The starting design was an 80-residue minibinder with three helices, and the modelling could not place it reliably on its target, a bacterial HTH-type transcriptional regulator-like protein. All structures and binding outcomes described here were computational estimates, and none was measured.

Target sequence: MMKFRHLRYFVAVAEELNFTHAAERLNMAQPPLSQQTKQMEDDLGTILIERGSRPMRLTRAGGAMLEHATRIW

Starting sequence: MTLRERVAALREQVNKIDPESAGRPEENPAELARLLRAAADSGDLELYERVSSDRARYLLLSFMLAALEDVLEAIEEEAQ

In silico complex, binder last:
Amino acid sequence: MMKFRHLRYFVAVAEELNFTHAAERLNMAQPPLSQQTKQMEDDLGTILIERGSRPMRLTRAGGAMLEHATRIW
Amino acid sequence: MTLRERVAALREQVNKIDPESAGRPEENPAELARLLRAAADSGDLELYERVSSDRARYLLLSFMLAALEDVLEAIEEEAQ
Repeated sequence: MMKFRHLRYFVAVAEELNFTHAAERLNMAQPPLSQQTKQMEDDLGTILIERGSRPMRLTRAGGAMLEHATRIW
Repeated sequence: MTLRERVAALREQVNKIDPESAGRPEENPAELARLLRAAADSGDLELYERVSSDRARYLLLSFMLAALEDVLEAIEEEAQ
């Protein structure tokens, strides 16, 4: 099951669209942030973040997840 | 396990909780937001779900179910 802690990390990445900026916002290093968001995607069985795109952007699934998450934060 | 299977399992968990005793998420949106932030900060959702009240469990699981159903729909629309 997806952990709510991973959702907090995902929201920061989705709002910043930059792993380094999101990591700074969360007061953590970028490699563990990237690993935690990848773990969330693995747990869901789908990609939420298009890491290879420039600029970085969300998949449709990532957009749907962010839409729900912004109702919290 | 596939996302469809995860959604089905989560729906079963939500269905086991009596909404009359738990309350509805729409009745207190500020409380729902506080509970979701606390769950996100705890880092141990599975433990939190075990020890939380039926109200907190229902609100958290219902939120997760709604989010994952929309994620699943988005994936299925993309495949068409």

Each candidate was compared with the parent sequence, the best design up to that point. Swaps always refer to the binder, and target residues are identified as such.

## Candidate 1: R6M and R37L

R6M in helix 1 and R37L in helix 2 replaced two arginines, neither with known contacts, by hydrophobic residues. Predicted affinity was lower, so the starting design remained the parent sequence. The candidate had no reliable placement either, leaving the result unexplained.

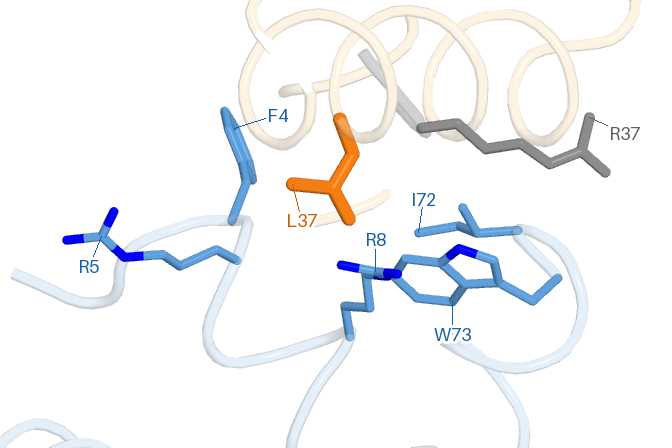
R37L near target F4, R8, I72 and W73, with the old side chain gray, the new one orange and target residues blue. These views use one predicted model apiece and draw its polar contacts as dashes; some don't hold up in repeat predictions, and the text doesn't count them.

## Candidate 2: L3M and A40Y

L3M put a more flexible side chain in helix 1, and A40Y added a large ring to helix 2, both at positions without assignable contacts. The pair underperformed in silico and was dropped. With the binding mode still uncertain, no structural cause could be given.

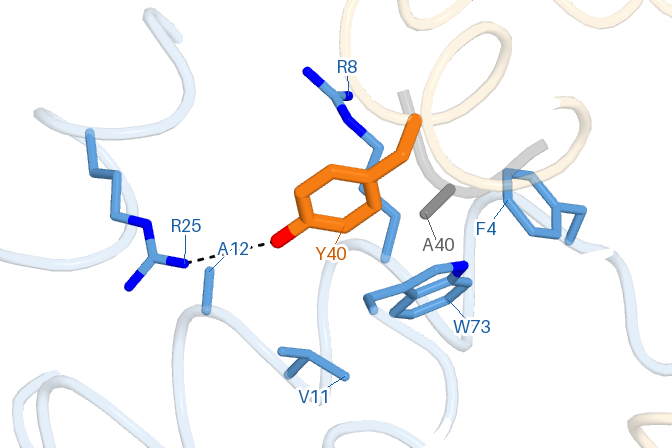
A40Y near target F4, R8, V11 and W73, with the old binder laid onto the new pose.

## Candidate 3: D41P and E78D

D41P introduced proline into helix 2, while E78D shortened an acidic side chain in helix 3. Neither original residue had a defined partner. The combination was predicted to be deleterious, and the complex remained unresolved. Proline may have disturbed the helix, though its effect was not isolated.

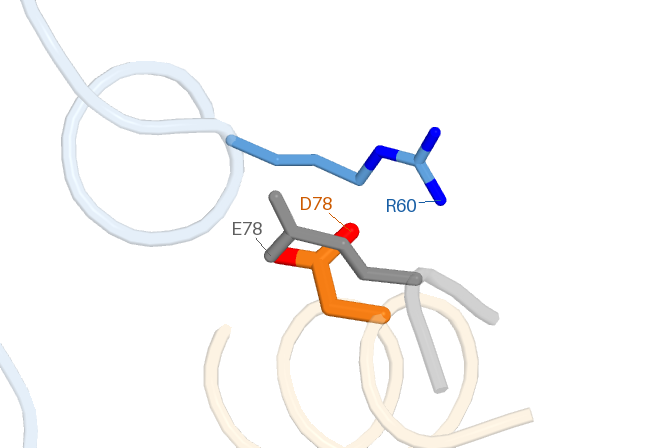
E78D beside target R60.

## Candidate 4: F63L and D70E

In helix 3, whose contacts were still undefined, F63L removed an aromatic ring and D70E lengthened an acidic side chain. Predicted affinity fell. No dependable arrangement emerged to show why.

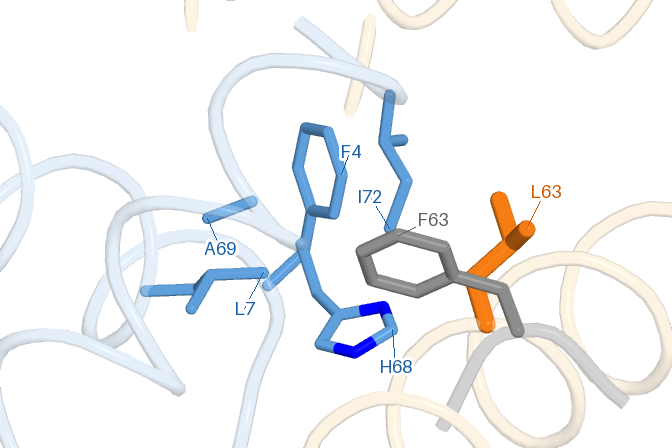
F63L among target F4, L7, H68, A69 and I72.

## Candidate 5: R6Q

R6Q exchanged the helix 1 arginine, which had no assignable partner, for a shorter, neutral glutamine. This candidate outperformed the starting design in silico and became the parent sequence. The binder now took up a defined position, with Q6 hydrogen bonding to the backbone of target D43. An amide can both donate and accept hydrogen bonds, which probably suited this exposed backbone.

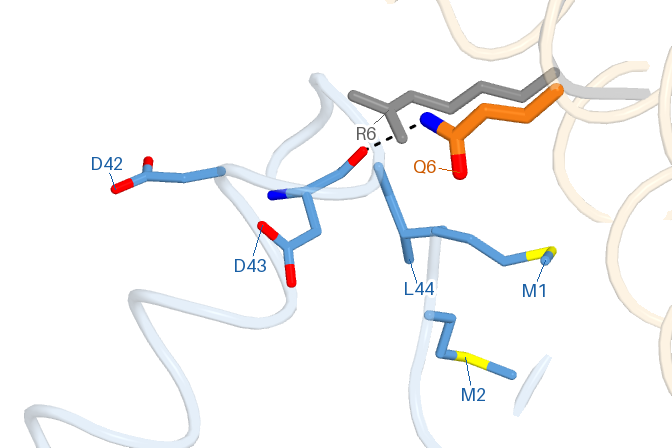
R6Q near target M1, M2, D43 and L44.

## Candidate 6: A40I and M64R

A40I enlarged a helix 2 alanine that lay against target R8. M64R put a charge in helix 3, where methionine had contacted target M2 and F4. Predicted affinity was far lower, and the binder lost its defined placement. Crowding at position 40 and a charge in a hydrophobic patch were both plausible causes.

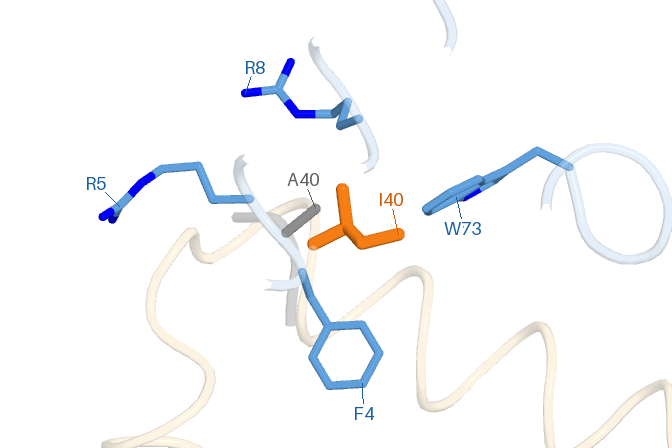
A40I near target F4, R5, R8 and W73, with the variant laid onto the earlier design's pose.

## Candidate 7: D70G and E77R

In helix 3, D70G removed a side chain that rested on target H68 and hydrogen bonded to it, while E77R reversed a charge at the fringe of target R60. The candidate underperformed in silico. G70 only grazed target A64 and H68, and R77 sat near the similarly charged target R60. The lost bond, charge repulsion or glycine's poor fit in helices could each have contributed.

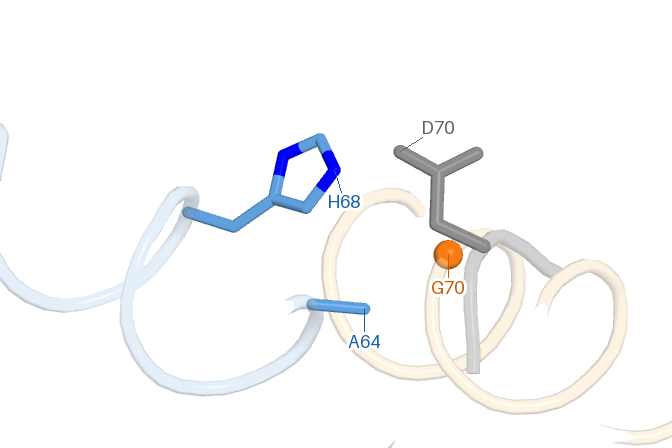
D70G beside target A64 and H68.

## Candidate 8: L10W and A74Q

L10W enlarged a helix 1 residue touching target M1, and A74Q enlarged a helix 3 residue touching target R60. Together they were predicted to be strongly deleterious. The binder could no longer be placed with confidence, suggesting that at least one site lacked room.

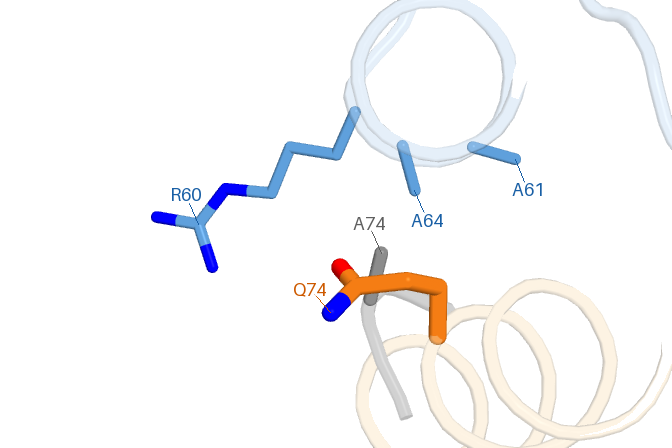
A74Q near target R60, A61 and A64.

## Candidate 9: L36V and A67L

L36V trimmed a helix 2 residue nestled against target F4, I72 and W73. A67L extended a helix 3 residue that met only target H68. Predicted affinity was much higher, and both swaps entered the parent sequence.

V36 kept the same partners, while L67 reached target L7 and M65 as well as H68. Elsewhere, binder Q6 gained contact with target M1, binder A74 met target A61, and binder R37 hydrogen bonded to the backbone of target I72. Leucine may have filled a hydrophobic gap while valine let the helices settle closer, but neither swap was tested alone.

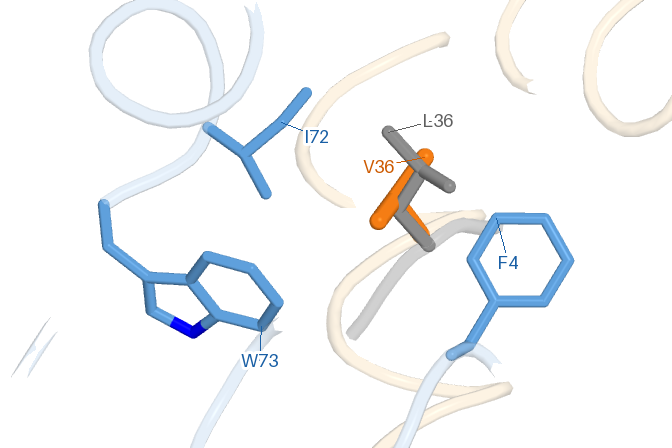
L36V against target F4, I72 and W73.

## Candidate 10: V36W and L45W

V36W placed tryptophan where valine met target F4, I72 and W73, and L45W placed another at a loop position with no lasting target contact. The candidate underperformed badly in silico and had no reliable binding mode. Overfilling position 36 was a likely cause, although the loop swap could also have mattered.

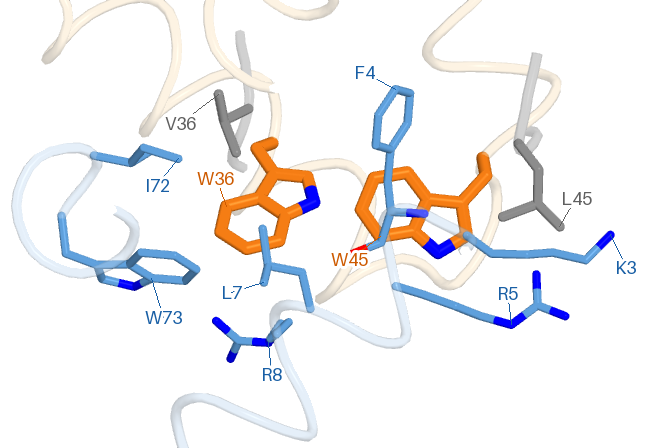
V36W and L45W near target F4, R5, I72 and W73.

## Candidate 11: L32E and A33M

L32E and A33M changed neighbouring helix 2 residues that both leaned on target I72. Predicted affinity dropped sharply. E32 made no consistent contact, whereas M33 touched target R71 and I72. Binder R37 and I75 gained contact with target I72 and A61, respectively, but binder Q6 lost its hold on target M1 and M2, and binder V36 left target W73. The pair apparently shifted the binder, trading away more useful interactions.

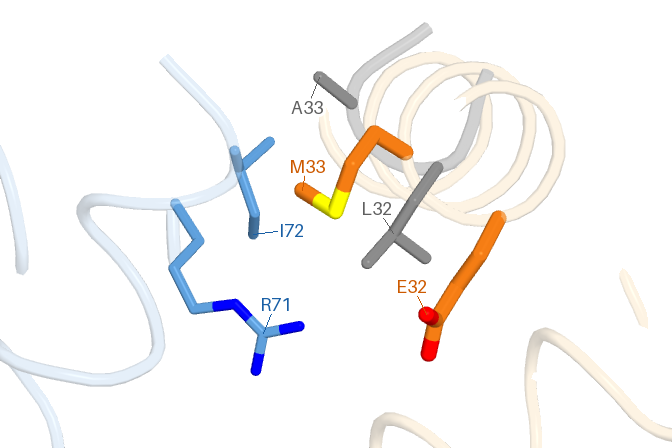
A33M and L32E beside target R71 and I72.

## Candidate 12: L45D and L47P

L45D and L47P replaced two leucines in the loop between helices 2 and 3, neither of which steadily touched the target. The swaps were predicted to be beneficial and were carried forward into the parent sequence. P47 now lay against target F4, while D45 still had no regular partner. Proline may have stiffened the loop in a useful shape, and aspartate may have suited an exposed site, but their shares could not be separated.

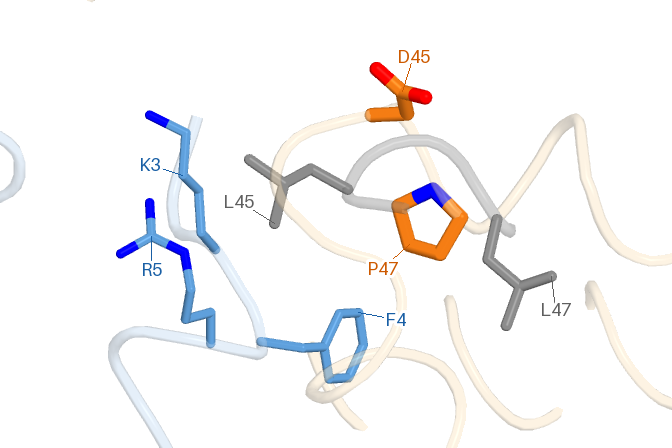
L45D and L47P near target K3, F4 and R5.

## Candidate 13: A66S

A66S added a hydroxyl to a helix 3 residue that only brushed target H68. It was predicted to be neutral and was not retained. Serine made the same marginal contact, so the position probably contributed little.

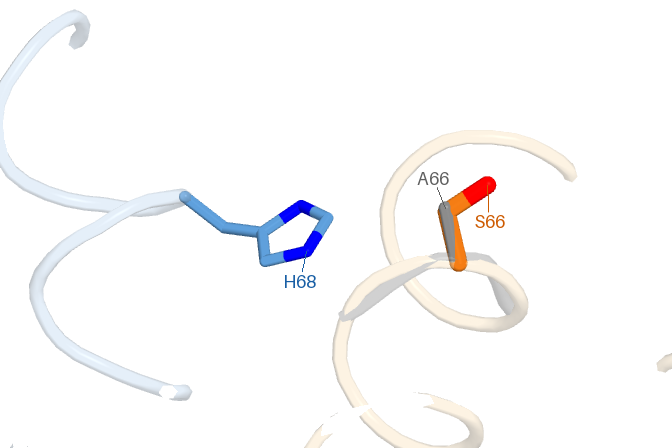
A66S beside target H68.

## Candidate 14: F63H

F63H put a smaller, more polar ring in helix 3, where phenylalanine had spanned target F4, L7, H68 and I72. Predicted affinity was lower. H63 kept only target I72, and binder E77 no longer rested against target R60. This largely hydrophobic pocket seemed to prefer a large nonpolar ring.

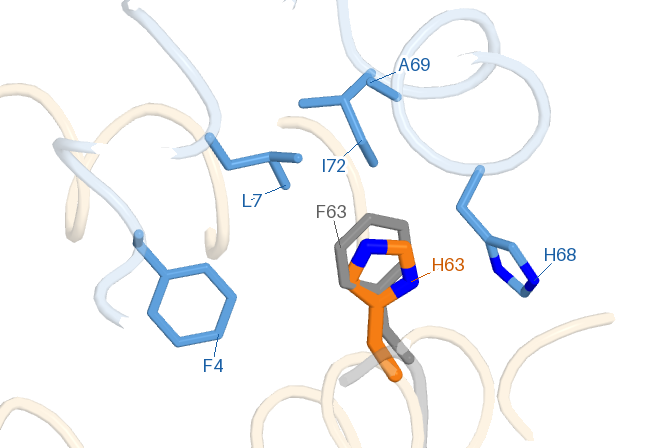
F63H among target F4, L7, H68, A69 and I72.

## Candidate 15: A40I

A40I was now tested alone, in a parent sequence whose A40 sat against target F4 and W73. It underperformed by a wide margin in silico. I40 kept those partners and added target R8, while binder L32 and D45 reached target I72 and R5, respectively. However, binder V36 lost target W73, binder R37 lost its bond to the target I72 backbone, and binder D70 no longer lay against target H68. The branched side chain probably wedged the surfaces apart, showing how a local gain in contact can cost more elsewhere.

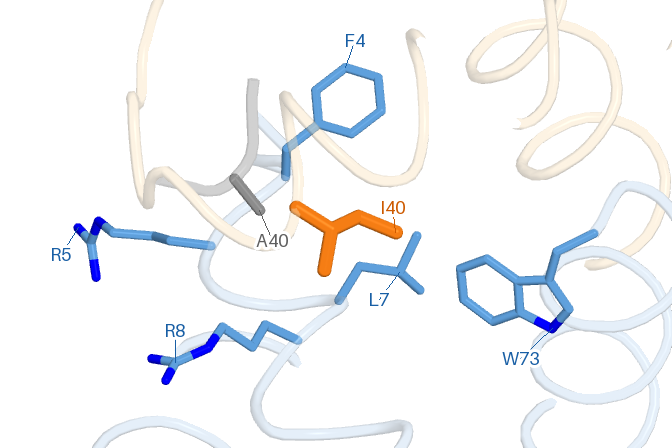
A40I among target F4, R5, L7, R8 and W73.

## Candidate 16: Y48K

Y48K replaced a loop tyrosine that touched target F4 with lysine. The swap was predicted to be deleterious. K48 found no stable partner, and binder P47 also came away from target F4. The tyrosine ring may have held this stretch of loop in place.

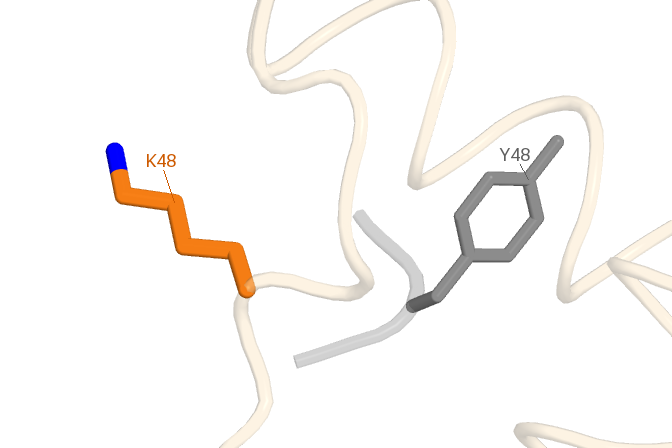
Y48K with the old binder laid onto the new pose and no target residue close enough to be drawn.

## Candidate 17: D44E and F63D

D44E lengthened a loop residue with no regular partner, and F63D put an acid where phenylalanine contacted target F4, L7, H68 and I72. Predicted affinity was far lower.

E44 just skimmed target R5. D63 hydrogen bonded with target H68 and still touched I72, but gave up target F4 and L7. Binder L32 gained target I72, while binder R37 lost its links to target I72 and W73, and binder A40 lost target F4. In line with F63H, polar bonds probably could not repay the loss of the ring and the burial of a charge, though D44E may have contributed.

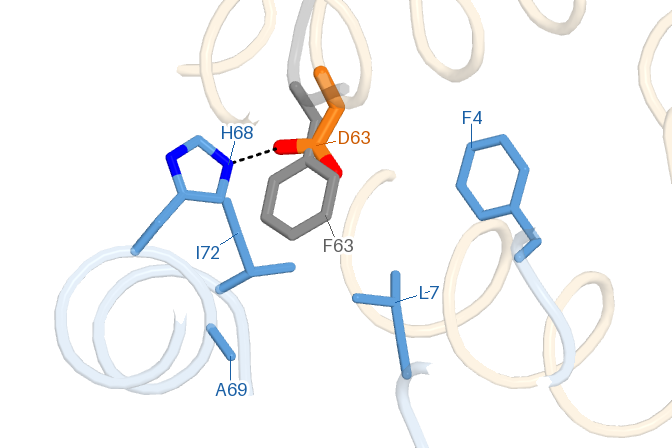
F63D among target F4, L7, H68, A69 and I72.

## Candidate 18: D41N

D41N neutralized a helix 2 aspartate at the edge of target R8. Predicted affinity was essentially unchanged, and the parent sequence stood. N41 hydrogen bonded to target R8, while binder E77 lost its close fit against target R60. The gain and loss may have cancelled.

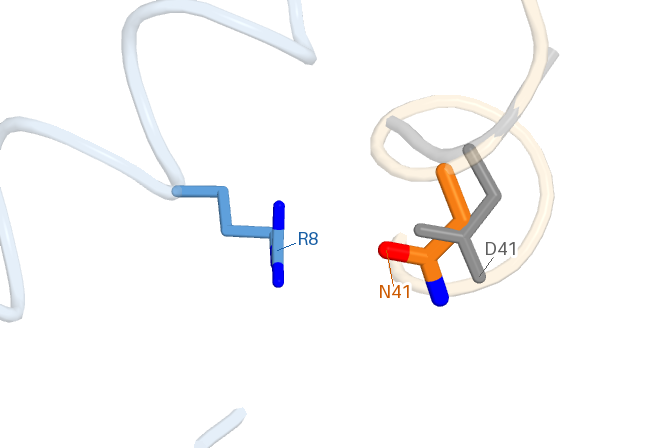
D41N beside target R8.

## Candidate 19: D41L and Y48L

D41L replaced the same aspartate near target R8, and Y48L replaced the loop tyrosine resting on target F4. The pair underperformed in silico. L41 lay along target R8 and L48 still met target F4, but binder P47 lost that contact. The same loss with Y48K suggested that tyrosine supported the loop, although D41L could not be ruled out.

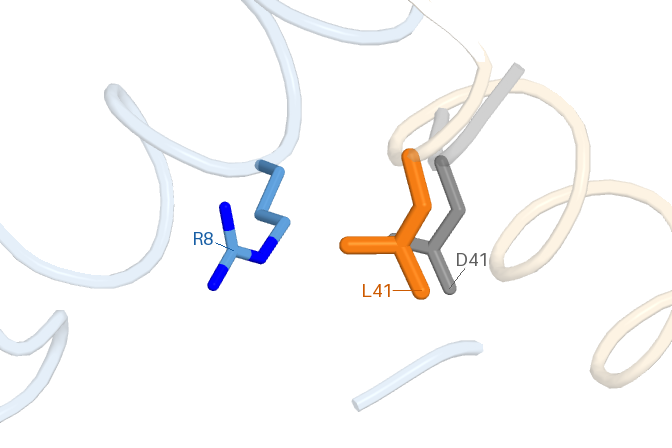
D41L beside target R8.

## The overall result

Candidate 12 ranked highest, carrying R6Q, L36V, L45D, L47P and A67L. Its predicted affinity was far higher than that of the starting design, and its interface was modelled with confidence.

Final sequence: MTLREQVAALREQVNKIDPESAGRPEENPAELARLVRAAADSGDDEPYERVSSDRARYLLLSFMLALLEDVLEAIEEEAQ

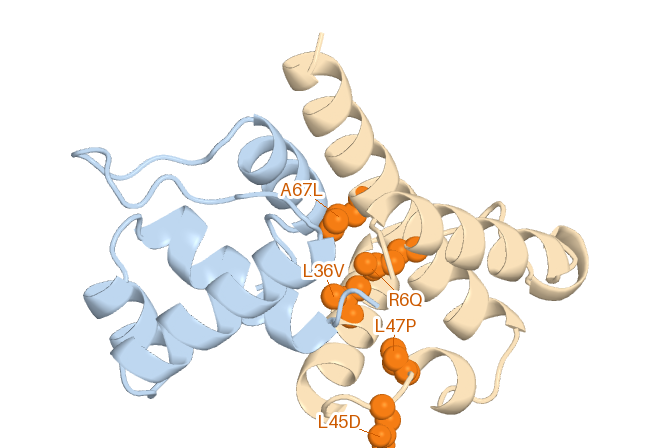
The whole final complex, with the target pale blue, the binder pale orange and side chains that differ from the start as orange spheres.

## What the predictions favored

The predictions favored a close hydrophobic fit around target F4, supplied by binder V36, A39, A40, P47, Y48, L60, F63 and M64. Binder F63 and L67 extended that surface over target L7 and H68, with L67 also reaching target M65, while helix 2 covered target I72 and W73. The preferred combination had aromatic rings at 48 and 63, leucine at 67, compact valine at 36 and small alanine at 40.

Polar groups bordered this core. Glutamine at binder position 6 bonded to the backbone of target M2 and D43, binder R37 to the backbone of target I72, and binder D70 to target H68. Binder E77 formed a salt bridge with target R60.

The clearest things to avoid were added bulk at 40, a polar residue at 63 and loss of the ring at 48. Paired swaps also argued, less directly, against large side chains at 10, 36 and 74, charges at 32 and 64, glycine at 70 and a positive charge at 77.